A Histidine and Its Neighbours: Binder Design Against an XkdN-like Protein

The most distinctive residue of this site is a histidine, the only one in the target chain, standing where a helix gives way to an acidic loop. Nonpolar residues, an arginine and several acids surround it, so a binder must satisfy greasy and charged surfaces at close quarters. The target is an XkdN-like protein from Bacillales, and the sequence shown may be one domain of it. The binder is a three-helix miniprotein of 65 residues. Structures and outcomes alike were computed, not measured in the laboratory.

Target sequence: MSKRLTVTDLLKEKEKYVMKDNVTEELYIERLDATITIQKPSRSLVLEAHGIEEEGGSDIFLIYNSVTEPNLKDAELQKAFDCKEPTDIVEKVFSPGEIVTIAQYGLSLAGYSDSVKRVKDLKN

Starting binder sequence: NSSFFYNIWQRLLRIARRRRRRRAAGIESLSEEDIQEAREILQEARDAGAEFLADLAEELLAESA

Folding the sequences together gives this model.
């Protein structure tokens, strides 16, 4: 179960307990035998993605702006894949199933990283 | 488990798309079914501690008022 947070904990491991501005996660893509890095999408990014009308476009926009490695915005990469729009790169690099899974992890990262729960609501 | 927040987000997207289509047809409010679904999503998001999803649901409900 969780421990009580103490002054000693804060003093001893200050960096661990200080609020961080940037939360990331590495995801392994089996087809590519490689990892990518996603950054926690901001609340404003999620809201902006939500307003996209094209079906599937919200996931693509979220991924385009959340993946930090590889740099999907790289001009040489965009040109090599014949991207007409910057976000075209997402469907050219990732399969439909990968896009859904990456978006799932991105939203999970946003949802769980800032949550606060009552102790009586925790399950063991 | 990783799909929980994504499924909520997808449900909200579908409601938002229906609202846009209704507004294009001159109807300014959500349907009663979509209002009820958005309220259920709001509660689910709050119970899960997912404030960003709760905010999205609240925004949809406020815009239809």
């Amino acid at each position: 179960m969780s421990k009580r947070l103490t002054v000693t904990d804060l003093l001893k491991e200050k960096e661990k307990y200080v609020m961080k501005d940037n939360v990331t996660e590495e995801l392994y893509i089996e087809r590519l035998d490689a990892t990518i890095t996603i950054q926690k999408p901001s609340r404003s990014l999620v809201l902006e993605a939500h307003g996209i009308e094209e079906e599937g476009g919200s996931d693509i926009f979220l991924i385009y702006n959340s993946v930090t490695e590889p740099n999907l915005k790289d001009a040489e990469l965009q040109k090599a894949f014949d991207c007409k729009e910057p976000t075209d790169i997402v469907e050219k690099v990732f399969s439909p199933g990968e896009i859904v899974t990456i978006a799932q992890y991105g939203l999970s990262l946003a949802g769980y990283s800032d949550s606060v729960k009552r102790v009586k609501d925790l399950k063991n | 488990n990783s799909s929980f927040f994504y499924n909520i987000w997808q449900r909200l997207l579908r409601i938002a798309r229906r609202r846009r289509r209704r507004r294009a047809a001159g109807i300014e409010s959500l349907s009663e079914e979509d209002i009820q679904e958005a309220r259920e999503i709001l509660q689910e998001a709050r119970d899960a501690g997912a404030e960003f999803l709760a905010d999205l649901a609240e925004e949809l409900l406020a815009e239809s008022a």

The histidine is target His50. In the starting model, binder Trp9, Leu12 and Leu13 on helix 1 and Leu56 on helix 3 all packed against it. Binder Tyr6 hydrogen-bonded to target Asp59 and lay among Val100, Ala103, Gln104 and Leu107. On helix 3, binder Phe52 covered target Val46, Ala110 and Gly111, while binder Asp55 formed a salt bridge with target Arg43. This was the first baseline. Mutations were then tried on the best design so far.

The first design carried A16G, on helix 1, where Ala16 made only slight contact with target His50. The short version for A16G: likely better binding, so it became the baseline. Gly16 still only grazed His50. The modelled gains lay elsewhere: the side chain of binder Arg20 hydrogen-bonded to the backbone of target Ile52, and binder Leu60 packed on His50. The mutated residue's own contacts do not explain the improvement.

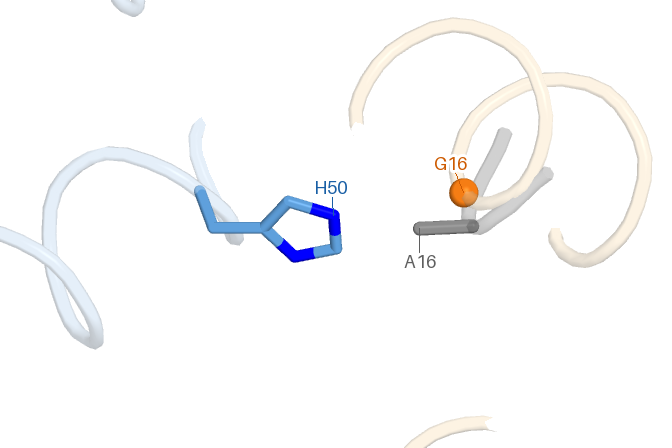
A16G on binder helix 1 beside target His50, with the old side chain in gray, the new residue in orange and the target in blue. Throughout, dashed lines are the polar contacts of just the one model drawn; a bond that most other predictions lack is treated as absent in the text.

The next design combined N1I + L13W + A48K. Asn1 lightly met target Ser108 and Tyr112, Leu13 packed on His50 and Ser58, and Ala48, at the end of helix 2, had no steady contact. With these three mutations, the overall complex was predicted to be far more loosely bound, and the baseline stayed. The new interface could not be placed reliably. Tryptophan is much bulkier than leucine and may have fitted poorly beside His50, though the mutations were not separated.

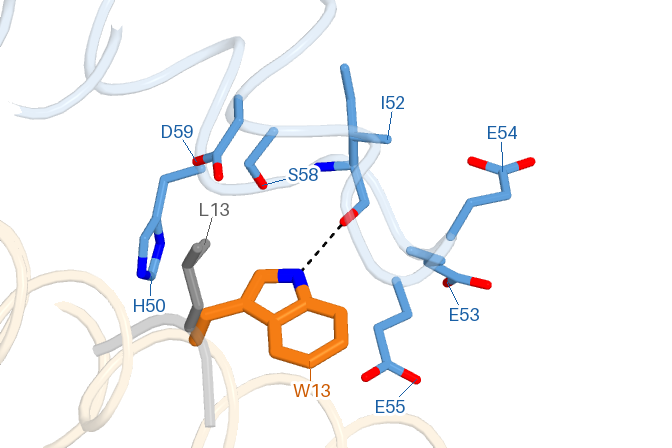
L13W on binder helix 1, with target His50, Ile52, Glu53, Glu54, Glu55, Ser58 and Asp59.

N1Q + S3A + Q10R followed, all near the start of the binder. Asn1 brushed target Ser108 and Tyr112, Ser3 brushed Gln104, and Gln10 brushed Asp59. Predicted binding to the target showed a loss relative to the baseline, which was kept. Gln1 now touched only Ser108, Ala3 still grazed Gln104, and Arg10 found no steady partner. Binder Ser2 lost its packing on Tyr105 and its backbone hydrogen bond to Ser108, and Tyr6 lost Leu107. Binder Phe5 gained Ser108 and Phe52 gained Ser42, which apparently did not compensate.

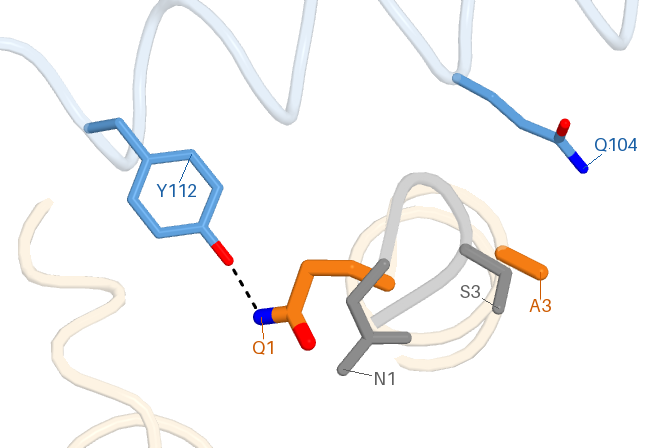
N1Q and S3A at the start of the binder, with target Gln104 and Tyr112.

S3L + S29E + A54L came next. Ser3 touched target Gln104 only lightly; Ser29, in a loop, and Ala54, on helix 3, had no steady target contact. The complex with this variant was predicted to bind far less tightly than the baseline, which did not change. No trustworthy arrangement of the new side chains emerged, and the old contacts were too slight to explain so large a fall.

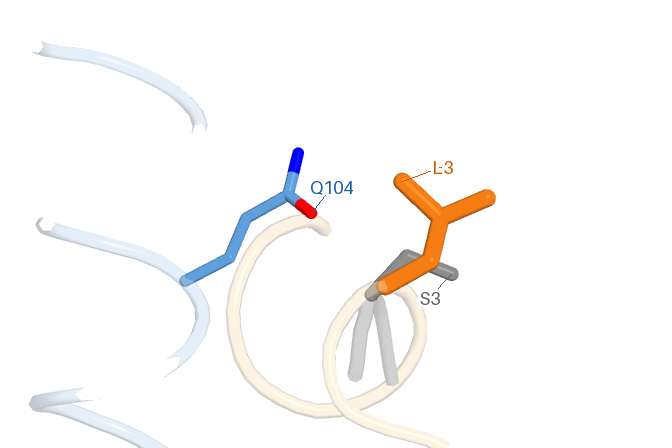
S3L on binder helix 1, with target Gln104.

Another design joined S2Y + W9L + L12A on helix 1. Ser2 packed on target Gln104 and Tyr105 and made a backbone hydrogen bond to Ser108. Trp9 packed on Val46, Ala49, His50, Ser58 and Leu107 and hydrogen-bonded to Asp59, while the backbone of Leu12 hydrogen-bonded to His50. The short version for S2Y + W9L + L12A: likely far worse binding, with the baseline retained. The new contacts could not be read dependably. Leucine's side chain cannot form Trp9's hydrogen bond to Asp59, a plausible part of the loss.

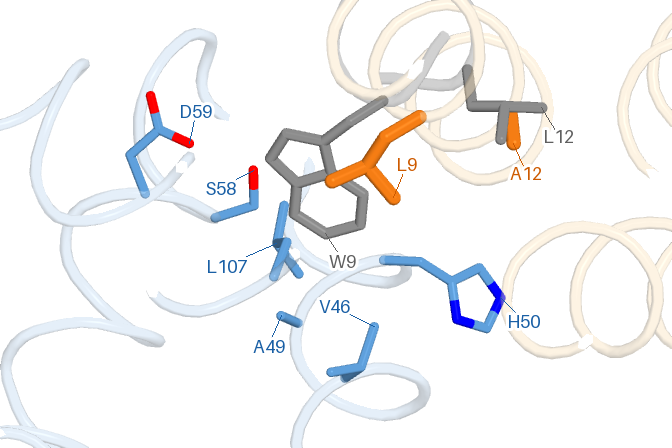
W9L and L12A on binder helix 1, with target Val46, Ala49, His50, Ser58, Asp59 and Leu107.

S2T + R20E + A48Y returned to Ser2, with the same contacts as before. Arg20 packed on target Glu53 and its side chain hydrogen-bonded to the backbone of Ile52; Ala48 had no steady contact. With S2T + R20E + A48Y, the overall complex was modelled as far more loosely bound, and the baseline held. The new interface remained uncertain. Glu20 would put negative charge near Glu53, so repulsion probably contributed, but its share is unknown.

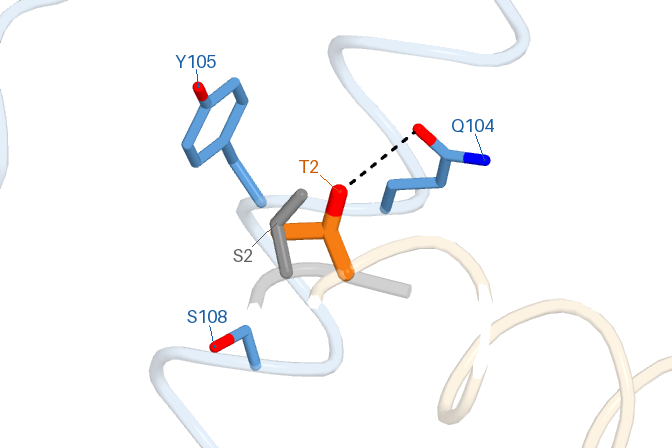
S2T at the start of binder helix 1, with target Gln104, Tyr105 and Ser108.

S3R + Y6M + R17D also changed helix 1. Ser3 grazed target Gln104 and Arg17 grazed Glu55. Tyr6 hydrogen-bonded to Asp59 and packed on it, Val100, Ala103, Gln104 and Leu107. Predicted binding to the target was far below that of the baseline, which remained in place. The model offered no reliable new contacts. Methionine can fill nonpolar space but cannot replace tyrosine's hydrogen bond, a likely cost among three changes.

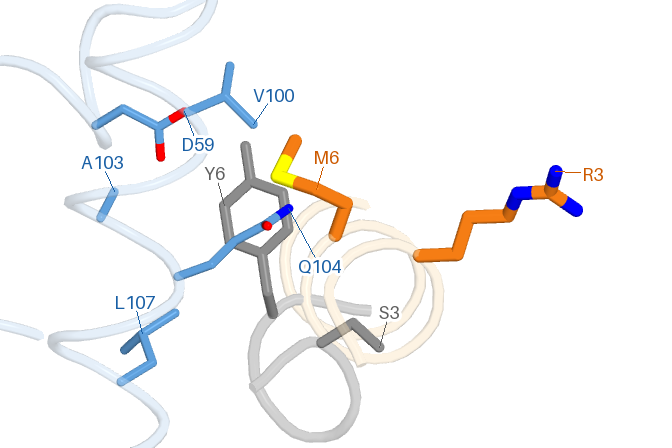
Y6M and S3R on binder helix 1, with target Asp59, Val100, Ala103, Gln104 and Leu107.

F5I + F52I + L56I changed three nonpolar residues together. Phe5 packed on target Leu107, Gly111 and Tyr112; Phe52 on Arg43, Val46, Leu107, Ala110 and Gly111; Leu56 on Leu47 and His50. The complex with this variant was predicted to bind more tightly than the baseline, and it became the new one. Ile5 kept Leu107, Ile52 kept Arg43, Val46 and Ala110, and Ile56 kept both partners. The smaller isoleucines at 5 and 52 may have fitted better despite touching fewer residues, but the gain belongs to the set.

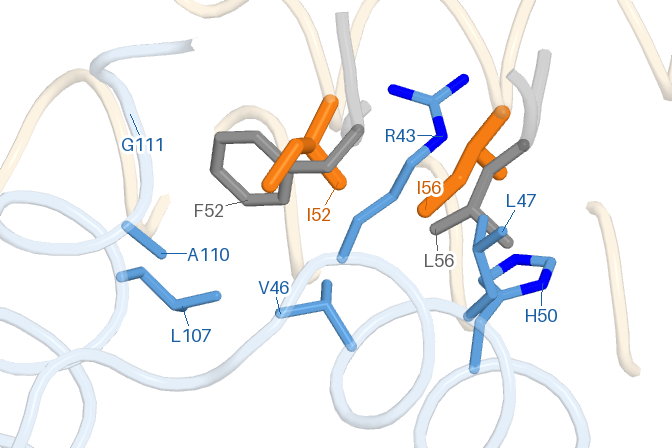
F52I and L56I on binder helix 3, with target Arg43, Val46, Leu47, His50, Leu107, Ala110 and Gly111.

From that baseline came Q10M + E51R + I52R. Gln10 grazed target Asp59, Glu51 grazed Gly111 and Ser113, and Ile52 packed on Arg43, Val46 and Ala110. The short version for Q10M + E51R + I52R: likely far worse binding, so the baseline carried on. The new side chains had no dependable placement. Arg52 would bring positive charge toward Arg43, which may have hurt, though the other mutations could also have mattered.

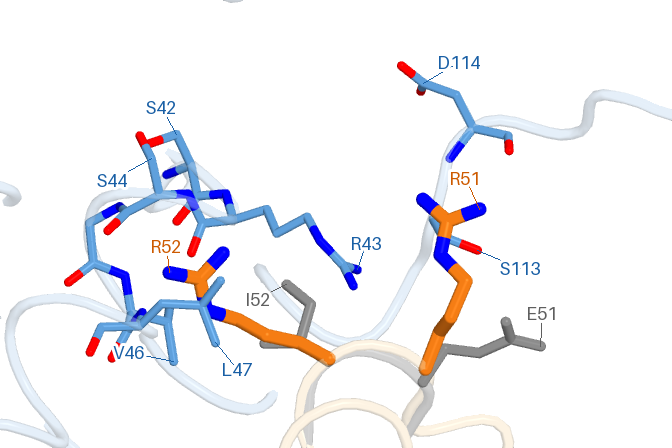
I52R and E51R laid onto the earlier design's pose, with target Ser42, Arg43, Ser44, Leu45, Val46, Leu47, Ser113 and Asp114.

S2Q was tested alone. Ser2, at the start of helix 1, now packed on target Gln104. With S2Q, the overall complex was predicted to be just as tightly bound, and the baseline was left unchanged. Gln2 packed on Gln104 and also reached Tyr105. That extra contact apparently brought little net benefit.

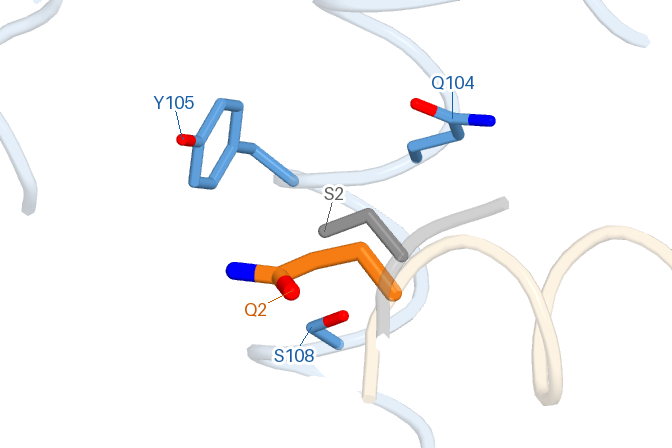
S2Q at the start of binder helix 1, with target Gln104, Tyr105 and Ser108.

W9M + G49Q + I56S touched both main helices and the loop between helices 2 and 3. Trp9 packed on target Val46, Ala49, His50 and Leu107 and hydrogen-bonded to Asp59. Gly49 brushed Gly111, and Ile56 packed on Leu47 and His50. Predicted binding to the target showed a large loss against the baseline, which stayed. The replacement contacts were unclear. Methionine cannot supply tryptophan's hydrogen bond, one likely weakness in this combination.

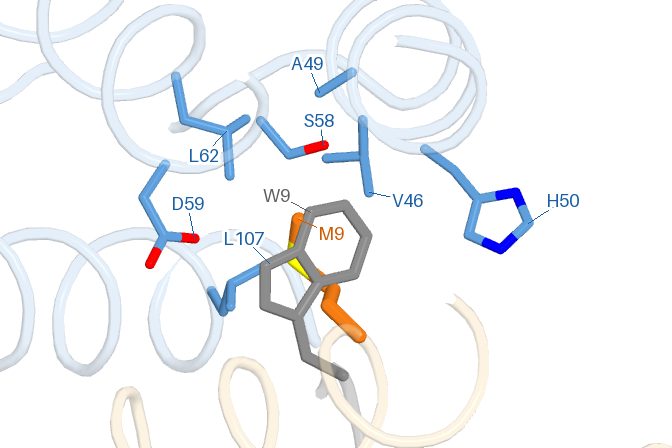
W9M laid onto the earlier design's pose, with target Val46, Ala49, His50, Ser58, Asp59, Leu62 and Leu107.

W9F + I52L + I56N revisited those helices. Trp9 and Ile56 had the contacts just described, and Ile52 packed on target Arg43, Val46 and Ala110. The complex with this variant was predicted to bind far less tightly than the baseline, which was retained. Its interface could not be resolved with confidence. Phenylalanine keeps an aromatic ring but lacks a group to hydrogen-bond with Asp59, a possible contributor; the effect of I52L cannot be separated.

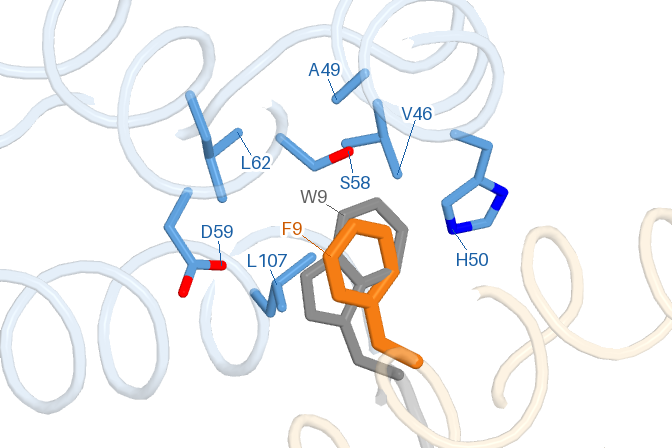
W9F on binder helix 1, with target Val46, Ala49, His50, Ser58, Asp59, Leu62 and Leu107.

Q10R + I52K + D55E followed. Gln10 grazed target Asp59, Ile52 packed on Arg43, Val46 and Ala110, and Asp55 packed on Arg43 and formed a salt bridge with it. The short version for Q10R + I52K + D55E: likely far worse binding, with no change of baseline. Arg10 still grazed Asp59, and Glu55 kept both interactions with Arg43. Lys52 packed on Ser42, Arg43 and Val46 but lost Ala110. Its positive charge beside Arg43 is a plausible liability, though not an isolated cause.

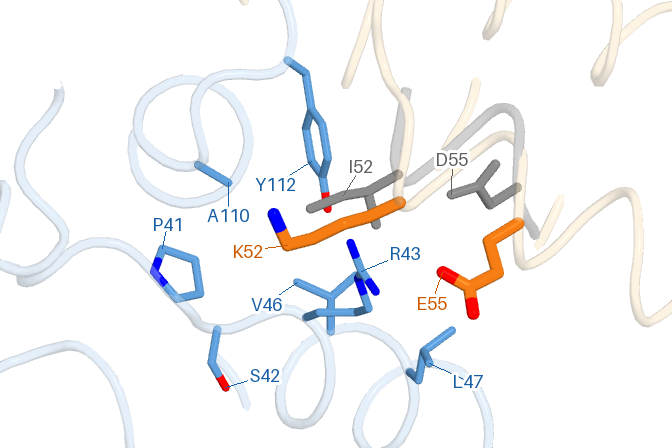
I52K and D55E on binder helix 3, with target Pro41, Ser42, Arg43, Val46, Leu47, Ala110 and Tyr112.

I56K was a single mutation on helix 3, where Ile56 packed on target Leu47 and His50. With I56K, the overall complex was predicted to be far more loosely bound, and the baseline stood. The lysine's contacts could not be assigned securely. A charged side chain is poorly suited to replace isoleucine against Leu47, and here no companion mutation shares the blame.

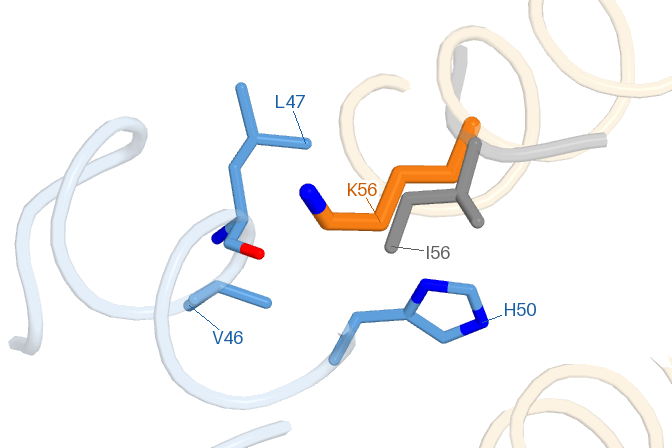
I56K laid onto the earlier design's pose, with target Val46, Leu47 and His50.

R19F + S29Q + A50L came next. Arg19, on helix 1, and Ser29, in a loop, had no steady target contact; Ala50, in the loop before helix 3, grazed Gly111. Predicted binding to the target showed a gain over the baseline, and this design replaced it. Leu50 packed on Gly111 and Tyr112, while Phe19 and Gln29 still met nothing steadily. Binder Ile5 gained Ser108. Arg20 gained packing on Gly51 and a salt bridge with Glu53 but lost its hydrogen bond to the backbone of Ile52. Leucine's larger nonpolar surface may have helped, although the three mutations were not tested apart.

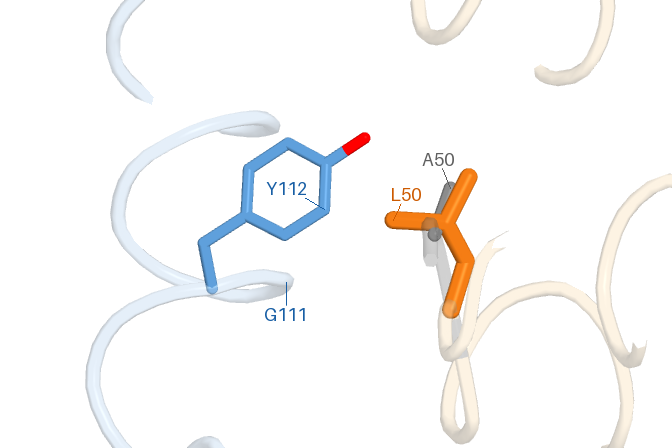
A50L in the loop before binder helix 3, with target Gly111 and Tyr112.

Q36R was tried alone on helix 2, where Gln36 had no steady target contact. The complex with Q36R was predicted to bind as tightly as the baseline, which was kept. Arg36 also made no steady contact, consistent with a position away from the interface.

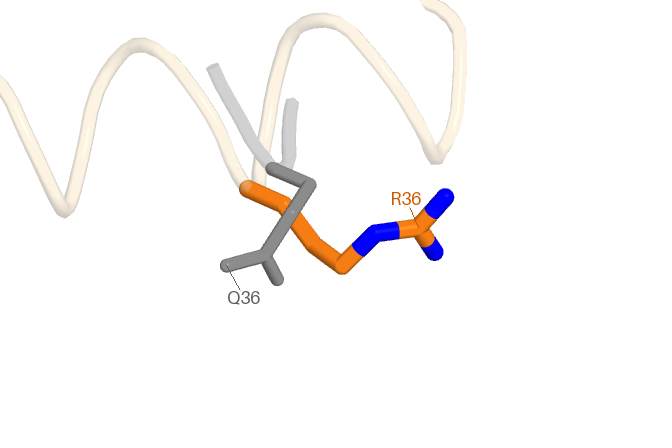
Q36R on binder helix 2, with no target residue close enough to be drawn.

S3E + Q36R + D55E put that mutation in company. Ser3 grazed target Gln104, Gln36 had no steady contact, and Asp55 packed on Arg43 and formed a salt bridge with it. The short version for S3E + Q36R + D55E: likely worse binding, and the baseline remained. Glu3 still grazed Gln104 and Arg36 stayed clear of the target. Glu55 kept the salt bridge but lost its packing on Arg43, a possible reason. Since Q36R alone changed little, suspicion falls on S3E, D55E or their combination.

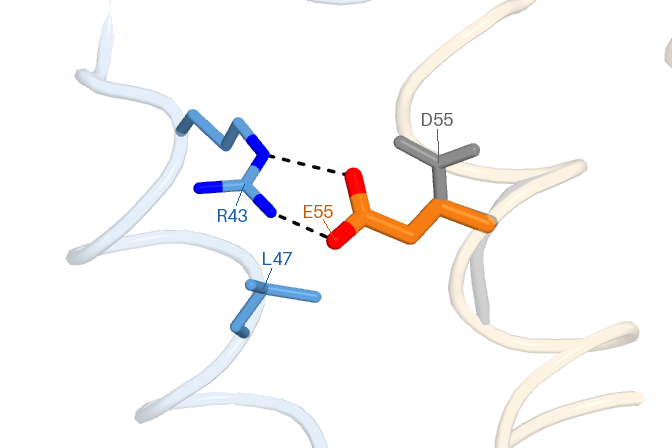
D55E on binder helix 3, with target Arg43 and Leu47.

E33A + D55E + E59R tested Asp55 again, with the same two interactions with Arg43. Glu33, on helix 2, and Glu59, on helix 3, had no steady target contact. With E33A + D55E + E59R, the overall complex was predicted to be far more loosely bound, so the baseline was not replaced. The binder settled in a different pose: Glu55 lost Arg43, Ala33 met nothing steadily, and Arg59 only skimmed Lys73. Losing the salt bridge probably mattered, but which mutation shifted the pose is unknown.

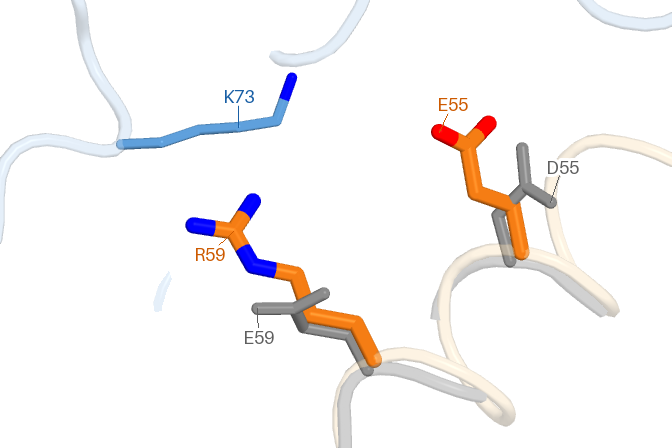
D55E and E59R, with the old binder laid onto the new pose and target Lys73 shown.

The best design overall was therefore the one that introduced R19F + S29Q + A50L, on top of A16G and F5I + F52I + L56I. It was predicted to bind far better than the start.

Final binder sequence: NSSFIYNIWQRLLRIGRRFRRRRAAGIEQLSEEDIQEAREILQEARDAGLEILADIAEELLAESA

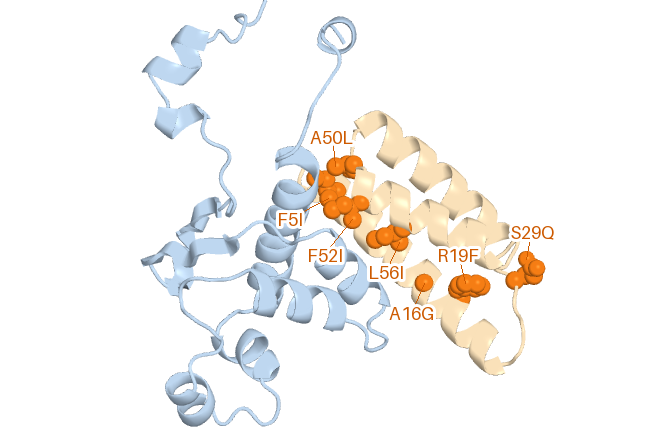
The whole final complex, with the target in pale blue, the binder in pale orange and the side chains that differ from the start as orange spheres.

What the predictions favor is a nonpolar surface around target His50, held in place by a few well-matched polar contacts. Binder Trp9 packs there and hydrogen-bonds to Asp59; leucine, methionine and phenylalanine all appeared in losing combinations, so keeping tryptophan is prudent, though its effect was never isolated. Tyr6 also pairs with Asp59, and Leu12 and Leu13 complete the helix 1 side of the site.

On helix 3, position 56 needs a nonpolar side chain against Leu47 and His50. Lysine alone was predicted to be highly damaging, and serine and asparagine appeared only in losing sets. Position 52 suits isoleucine against Val46 and Arg43; arginine and lysine there accompanied large losses, while leucine's own effect is unresolved. Asp55 is the favored partner for Arg43, as glutamate appeared in three losing combinations, even where the salt bridge survived.

A positive side chain at position 20 suits target Glu53, and leucine at 50 offers useful cover for Gly111 and Tyr112, though its gain was shared. Glycine at 16 was favored on its own. Position 2 accepted serine or glutamine about equally, and position 36 tolerated arginine. The main things to avoid are charge at position 56, added positive charge beside Arg43, negative charge beside Glu53, and the loss of the hydrogen bonds to Asp59.